User: What chemical problem does the DUF6968 domain-containing protein from Pseudoalteromonas pose for an 85-residue minibinder?

Target: MNELAPISNIFSTLIASREFELFNCTGTEKVTVEIGTPVNDVETVSGYDWRCPIKIIIGSKIINDRACGVDSFQALSIAMNQLIKLRLETIAQEKEATIRLYSEEYDFEL

Starting binder: GKKNLSEEDLEIVKEKLVEKLKEIKEEGKGKIHYDQIREKAEQEFLKLVEEYNLSEEDIKKVGKARDKFRIKNPGFGQQPDPLSQ

In silico complex, binder last:
Amino acid sequence: MNELAPISNIFSTLIASREFELFNCTGTEKVTVEIGTPVNDVETVSGYDWRCPIKIIIGSKIINDRACGVDSFQALSIAMNQLIKLRLETIAQEKEATIRLYSEEYDFEL
Amino acid sequence: GKKNLSEEDLEIVKEKLVEKLKEIKEEGKGKIHYDQIREKAEQEFLKLVEEYNLSEEDIKKVGKARDKFRIKNPGFGQQPDPLSQ
Repeated sequence: MNELAPISNIFSTLIASREFELFNCTGTEKVTVEIGTPVNDVETVSGYDWRCPIKIIIGSKIINDRACGVDSFQALSIAMNQLIKLRLETIAQEKEATIRLYSEEYDFEL
Repeated sequence: GKKNLSEEDLEIVKEKLVEKLKEIKEEGKGKIHYDQIREKAEQEFLKLVEEYNLSEEDIKKVGKARDKFRIKNPGFGQQPDPLSQ
């Protein structure tokens, strides 16, 4: 009880997908973001919270992550509105790239 | 198992948990990773379980107060606000 189980990053069933582009001086690289079905497996003192897994695919590299919430709606909302933005912006910054969607420069809005 | 608290005493426990969650939220504002905030919040809940010898039924009821707090505070325990970095 004093130590909670680690939160899983294991991807679930795919429910949504979006393809972005990272553009910089070396060219354009495609980035696919997938959202999986929320899973009720995040251990808490009173039971279980939900996680919404995401998968980010860049060439041969795959990054698994997740957002958490008290129910499936909250976990999904946080994944869509906060987590994907944060991860894509970090990746773009590391690659000195701008994010494009449908070949137009994309800015995540709040 | 353990005996359920009176409704009056249970409300005291719920209020104590919510006050701890507010403290954690303010202390960690924009600077603490989700896993650390989750650990702190659940540790405070566990302390109350032990202090008041809460039954499984009362743990679930107090957990609903925790859930209500997190619904009202959707950014609590998530990644830091980018503008605060």

Advisor: The site mixes greasy side chains with charges and backbone groups, so a binder must cover hydrophobic surface without stranding polar atoms. At the start, the binder's second helix lies against target Leu4, Ile7 and Val45, its third helix meets target Asp49 and Val70, and the following loop reaches target Ile78. Every structure and outcome here is computed rather than measured, with verdicts drawn from predicted interfaces.

User: What happens with Gly75Glu and Gln78Leu in that loop?

Advisor: The pair ranks better than the start and becomes the current lead. Binder Gln78 touched only target Ile78, whereas leucine also reaches target Gln82, Leu83 and Leu86, and binder Gly77 gains a backbone hydrogen bond with target Cys68. Position 75 has no steady contact either way, so leucine filling a largely hydrophobic patch is the likelier cause.

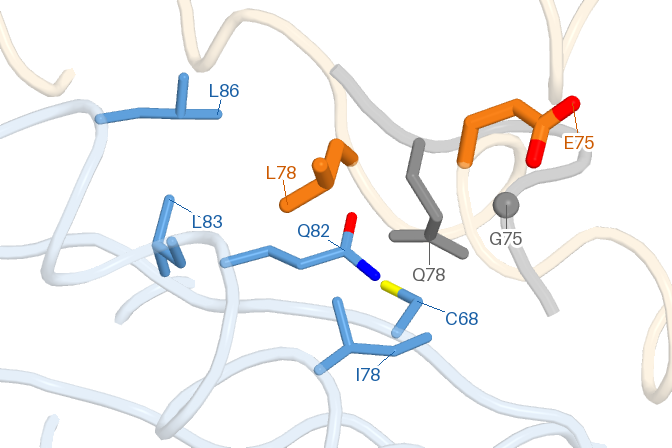
Gln78Leu and Gly75Glu with target Cys68, Ile78, Gln82, Leu83 and Leu86, showing old side chains in gray, new ones in orange and target residues in blue. Dashes in these pictures mark polar contacts in a single prediction; the description keeps to bonds found in a majority of the models.

User: How do Arg38Asn in the second helix and Arg70Glu in the third fare?

Advisor: They score far below the current lead. Binder Arg70 formed a salt bridge with target Asp49, and glutamate puts a like charge there, which probably repels. Binder Arg66 loses its bridge to that aspartate too. Asn38 only grazes target Ile7 and lacks the arginine's hydrogen bond to the target Glu43 backbone, so it may share the blame.

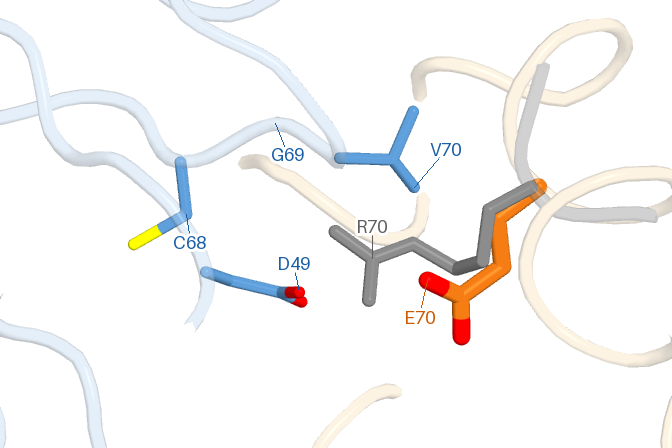
Arg70Glu with target Asp49, Cys68, Gly69 and Val70.

User: What about Leu46Ile, Glu50Asn and Arg66Ala, all in the helices?

Advisor: These are predicted to be harmless but no help, so the current lead stays. Binder position 46 trades target Asn2 for Met1 and Val45, and position 50 loses a faint touch on target Met1. Ala66 gives up the salt bridge to target Asp49, suggesting that this bridge is dispensable while binder Arg70 remains.

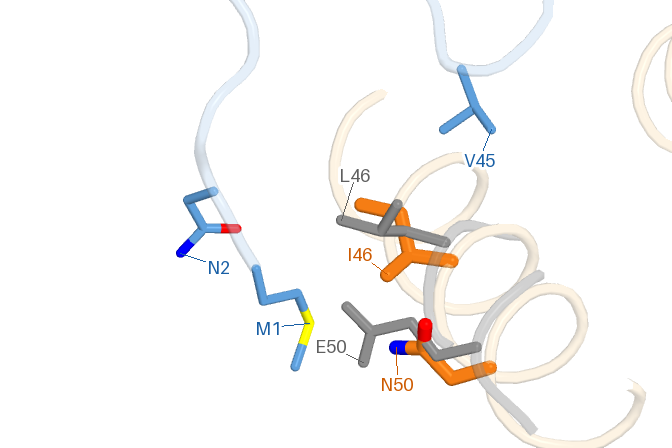
Leu46Ile and Glu50Asn with target Met1, Asn2 and Val45.

User: And Glu39Ser, Glu50Ser and Pro80Ala?

Advisor: The design ranks about level and is not kept. Binder positions 39 and 50 in the second helix and 80 in the loop had little or no target contact and now have nothing steady, which fits the indifference.

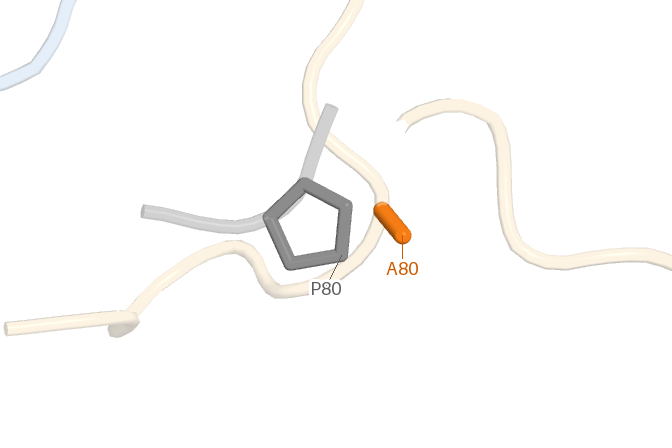
Pro80Ala, with no target residue near enough to draw.

User: What comes of Arg70Pro with Ser84Asn?

Advisor: That combination is predicted to be very harmful. Binder Pro70 still touches target Val70 but loses the salt bridge to target Asp49 and the backbone hydrogen bond to target Gln74. The binder shifts, and its Leu78 leaves target Leu83 and Leu86. Position 84, in the tail, has no steady contact, so proline, uncharged and awkward in a helix, is the main suspect.

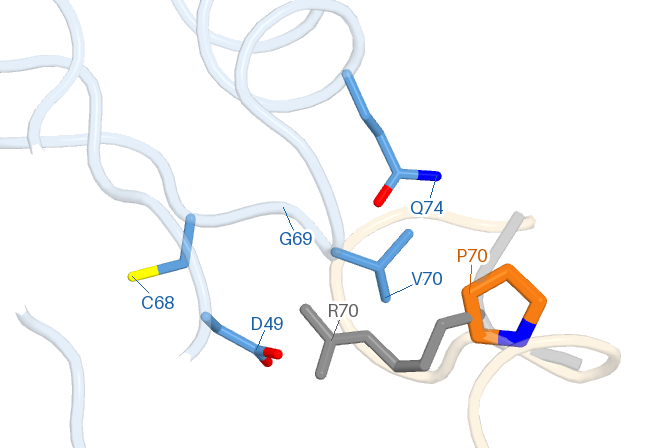
Arg70Pro with target Asp49, Val70 and Gln74.

User: How does the trial of Tyr34Leu, Gly63Leu and Gln79Met turn out?

Advisor: It ranks far worse, and the prediction cannot place the binder reliably. In the current lead, binder Tyr34 has no steady contact, Gly63 brushes target Ser46 and Gln79 brushes target Arg87. Leucine might crowd the space glycine leaves on the third helix, but the contacts cannot identify a cause.

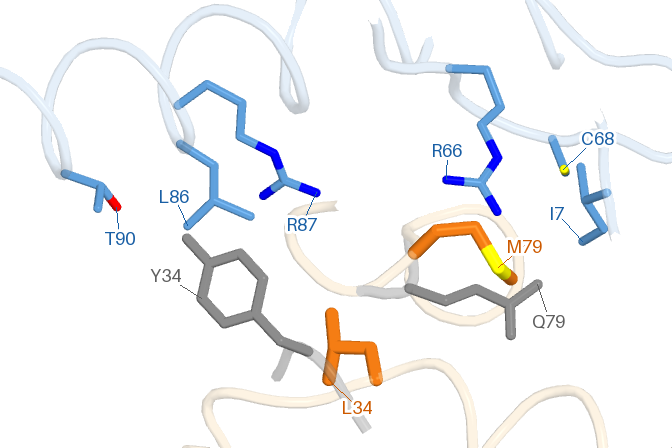
Gln79Met and Tyr34Leu with target Ile7, Arg66, Cys68 and Arg87.

User: What do Lys60Asp, Arg70Val and Leu78Gln do?

Advisor: Together they score below the current lead. Binder Val70 keeps contact with target Val70 but loses the bonds to target Asp49 and Gln74, and Asp60 loses a light touch on target Ser46. Restoring binder Gln78 shrinks its contacts to target Ile78 alone and coincides with losing the backbone bond to target Cys68. That supports leucine's role, without separating it from arginine's.

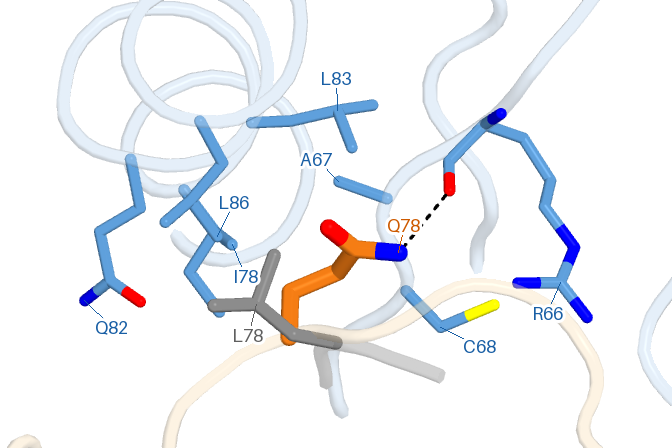
Leu78Gln with target Cys68, Ile78, Gln82, Leu83 and Leu86.

User: How about Ile32Glu, Ile71Leu and Asp81Ser?

Advisor: This set is predicted to be helpful, and all of it passes into the current lead. Binder Leu71, on the third helix, rests against target Val70 as isoleucine did, while loop positions 32 and 81 have no steady partner. Binder Gln79 gains a backbone hydrogen bond to target Arg87, but binder Arg38 loses its bond to target Glu43. Leucine may suit the helix better, though the contacts do not clearly explain the gain.

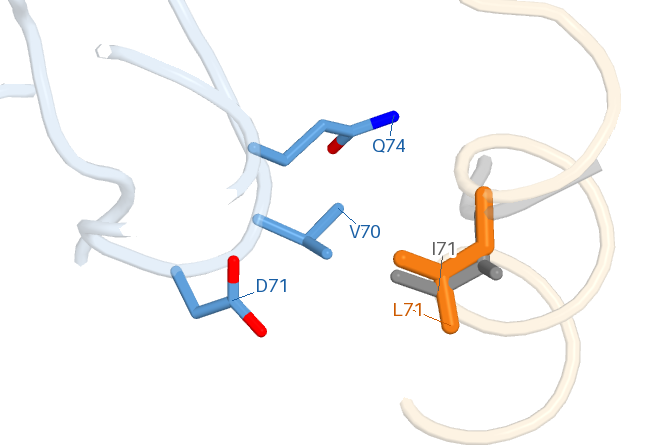
Ile71Leu with target Val70, Asp71 and Gln74.

User: What follows from Leu71Phe, Gly77Asn and Leu78Tyr?

Advisor: The result ranks far worse. Binder Phe71 still meets target Val70, but Asn77 touches target Gly69 instead of bonding to the Cys68 backbone, and Tyr78 misses target Leu83. The binder shifts, and its Arg70 loses the bond to target Gln74. Added bulk may keep the loop from settling, although no single replacement is isolated.

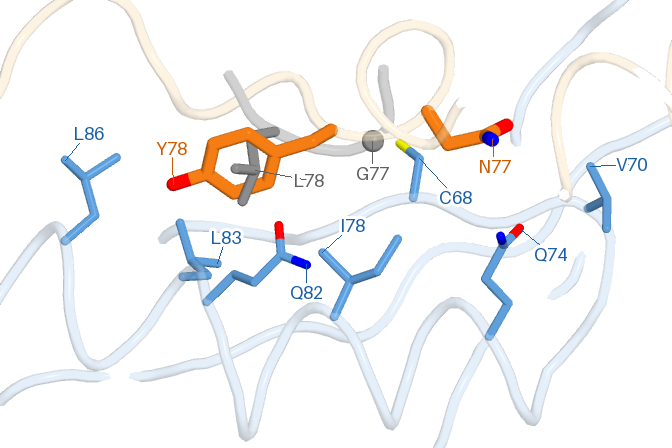
Leu78Tyr and Gly77Asn with target Cys68, Ile78, Gln82 and Leu83.

User: And Leu71Pro with Gly77Ile?

Advisor: These score far below the current lead. Binder Pro71 leaves target Val70 and only skims target Gln74, while Ile77 loses the backbone bond to target Cys68. Glycine can adopt backbone angles that other residues resist, which could explain why both asparagine and isoleucine lose this bond, but proline may also distort the helix.

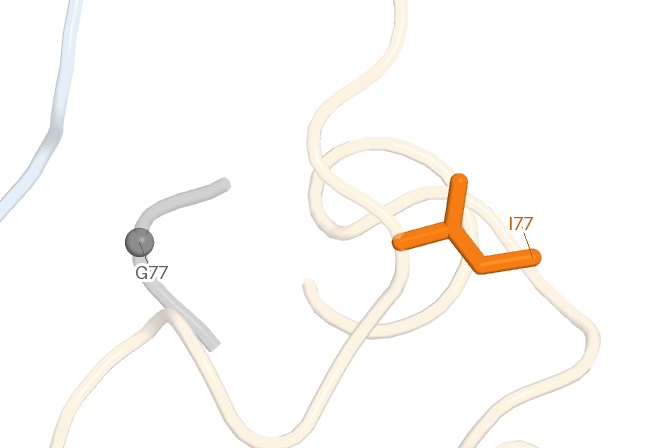
Gly77Ile, with the old binder laid onto the new pose and no target residue near enough to draw.

User: What is the effect of Glu42Gly and Arg66Trp?

Advisor: The effect is predicted to be harmful. Binder Glu42, in the second helix, lay against target Leu4, Thr44 and Val45 and hydrogen-bonded to the Val45 backbone, whereas glycine keeps only a trace of contact with that valine. Binder Trp66 loses the bridge to target Asp49, and the pose moves. Since alanine was tolerated at 66, losing Glu42 seems the likelier cause, though tryptophan's bulk could contribute.

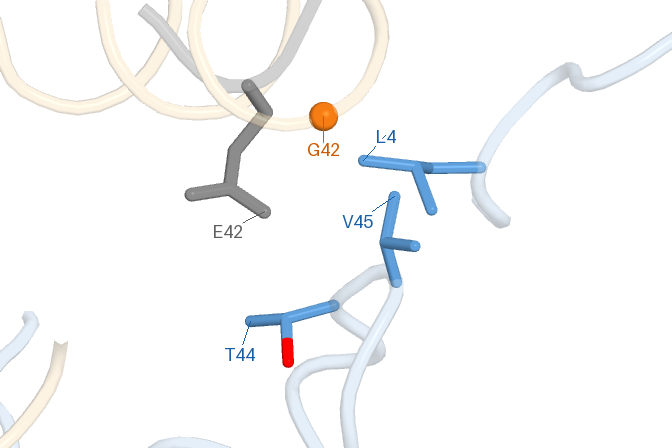
Glu42Gly with target Leu4, Thr44 and Val45.

User: How do Ile37Leu and Gln79Ser compare?

Advisor: They score above the current lead, and both are carried forward. Binder Gln79 hydrogen-bonded to target Arg66. Serine still lies against that arginine and keeps the backbone bond to target Arg87, but now also hydrogen-bonds to target Asp65 and Arg87. A short hydroxyl side chain plausibly suits this charged spot. Binder position 37, in the second helix, has no steady contact, though an indirect effect is possible.

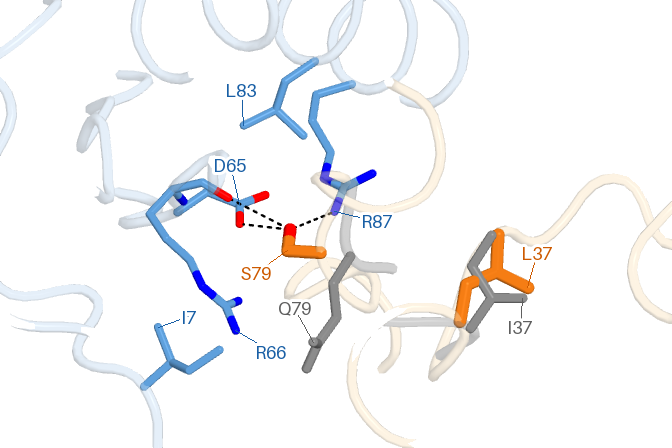
Gln79Ser and Ile37Leu with target Asp65, Arg66 and Arg87.

User: What about Pro82Trp and Leu83Phe in the tail?

Advisor: They rank about the same, leaving the current lead in place. Both old binder residues leaned on target Arg87. Trp82 adds target Ile56, Ile63 and Ile91 and a hydrogen bond to target Asp65, while Phe83 moves to target Thr90 and Glu94. The contacts do not explain why this wider coverage earns nothing.

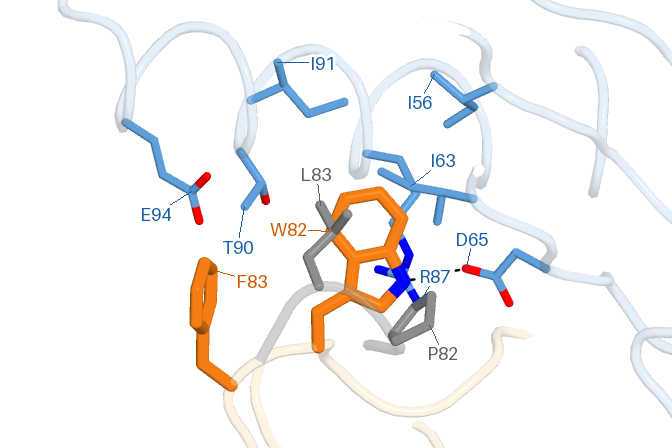
Pro82Trp and Leu83Phe with target Ile56, Ile63, Asp65, Arg87, Thr90, Ile91 and Glu94.

User: And Leu46Phe with Ser79Leu?

Advisor: The pair is predicted to be harmless, without displacing the current lead. Binder Phe46 reaches target Asn2 instead of grazing target Val45. Binder Leu79 gives up serine's side-chain hydrogen bonds but keeps the backbone bond to target Arg87 and adds contact with target Ile7 and Cys68, so hydrophobic burial may offset the polar loss.

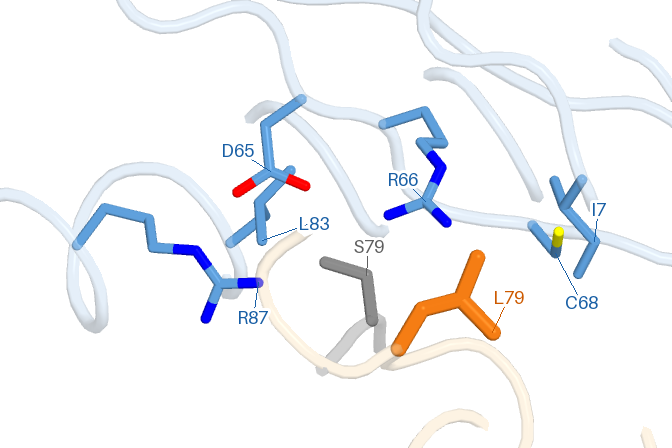
Ser79Leu with target Ile7, Asp65, Arg66, Cys68 and Arg87.

User: Where do Glu42Ala, Phe45Met and Glu75Asp land?

Advisor: They rank worse than the current lead. Binder Ala42 retains only target Leu4, losing the hydrogen bond to the target Val45 backbone. Binder Met45 keeps target Val45 but not Ser46, and position 75 remains marginal beside target Gln82. A thinner grip by the second helix is the probable cause, consistent with glycine at 42.

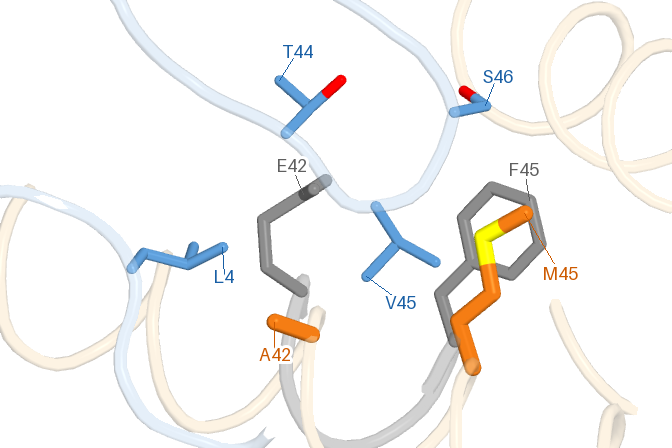
Glu42Ala and Phe45Met with target Leu4, Thr44, Val45 and Ser46.

User: What happens with Arg66Tyr and Pro82Thr?

Advisor: The design scores level with the current lead and is set aside. Binder Tyr66 loses target Asp49, and binder Thr82 loses target Arg87. Binder Arg38 now bridges to that aspartate, perhaps compensating, and neither replaced residue appears essential.

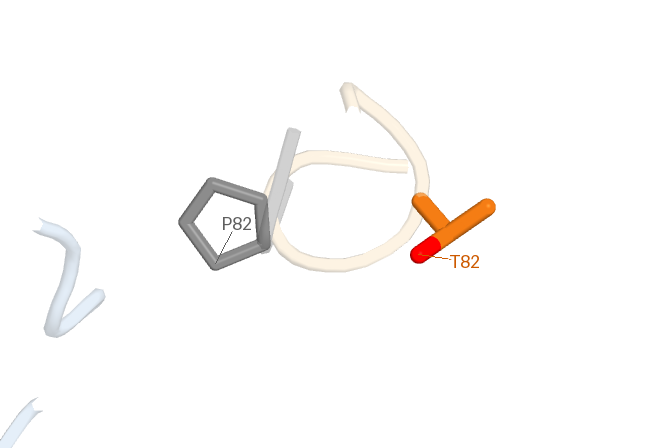
Pro82Thr, with the old binder laid onto the new pose and no target residue near enough to draw.

User: How do Pro74Gln and Ser79Trp fare?

Advisor: They are predicted to be very harmful. Binder Pro74 sat against target Ile78 and Gln82, which glutamine only brushes, and Trp79 keeps none of serine's contacts. The pose shifts and binder Gly77 loses its bond to target Cys68. Proline may brace the loop, or tryptophan may be too large where leucine fitted.

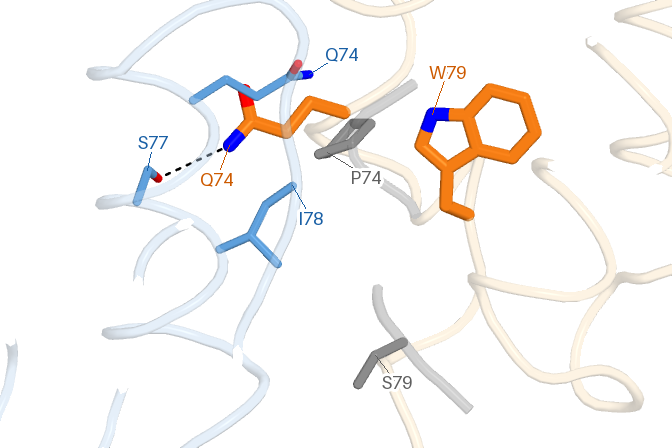
Ser79Trp and Pro74Gln with target Gln74, Ser77 and Ile78, the old binder laid onto the new pose.

User: And Arg38Gln, Glu50Asp and Leu83Ile?

Advisor: These rank about even, so the current lead stands. Binder Gln38 weakens arginine's contacts with target Ile7 and Cys68 and lacks its bond to the target Glu43 backbone, which the current lead has regained. Binder Ile83 moves from target Arg87 to Thr90, and position 50 has no steady contact. This tolerance suggests that Arg70Glu was the more damaging partner of Arg38Asn.

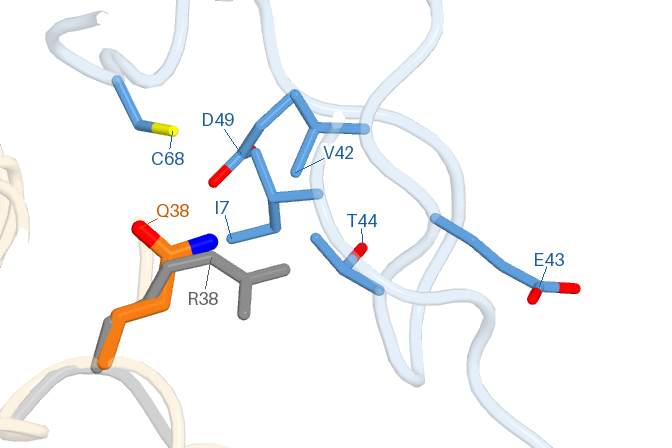
Arg38Gln with target Ile7, Val42, Glu43, Thr44, Asp49 and Cys68.

User: Which design is best overall?

Advisor: It carries Ile32Glu, Ile37Leu, Ile71Leu, Gly75Glu, Gln78Leu, Gln79Ser and Asp81Ser, and ranks far better than the start, with a confidently predicted interface.

Final binder: GKKNLSEEDLEIVKEKLVEKLKEIKEEGKGKEHYDQLREKAEQEFLKLVEEYNLSEEDIKKVGKARDKFRLKNPEFGLSPSPLSQ

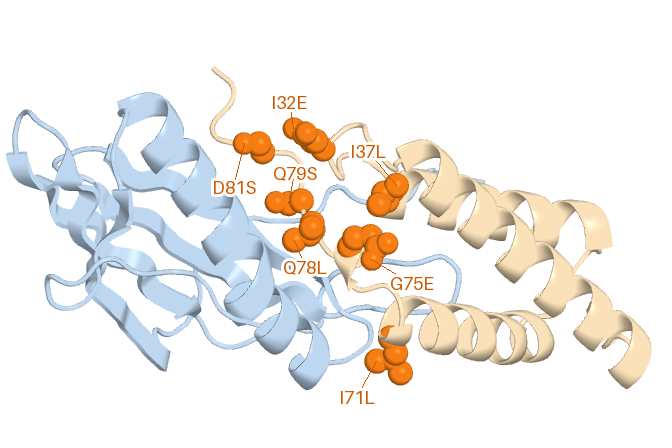
The whole final complex, with the target pale blue, the binder pale orange and side chains that differ from the start as orange spheres.

User: What does this target want from a binder?

Advisor: The predictions favor arginine at binder position 70 facing target Asp49, with leucine at 71 against target Val70. On the second helix, they favor Glu42 bonding to the target Val45 backbone and Phe45 covering target Val45 and Ser46. In the loop, they favor Pro74 against target Ile78, Gly77 pairing with the target Cys68 backbone, and Leu78 in the patch around target Ile78 and Leu83. Binder position 79 accepts either a hydrogen-bonding serine or a hydrophobic leucine.

Binder positions 46, 50, 82 and 83 look permissive, as do glutamine at 38 and alanine or tyrosine at 66. Although the replacements came in groups, the predictions argue against losing the positive charge at 70, putting proline at 70 or 71, shortening Glu42, replacing Gly77, or placing large aromatics at 78 or 79.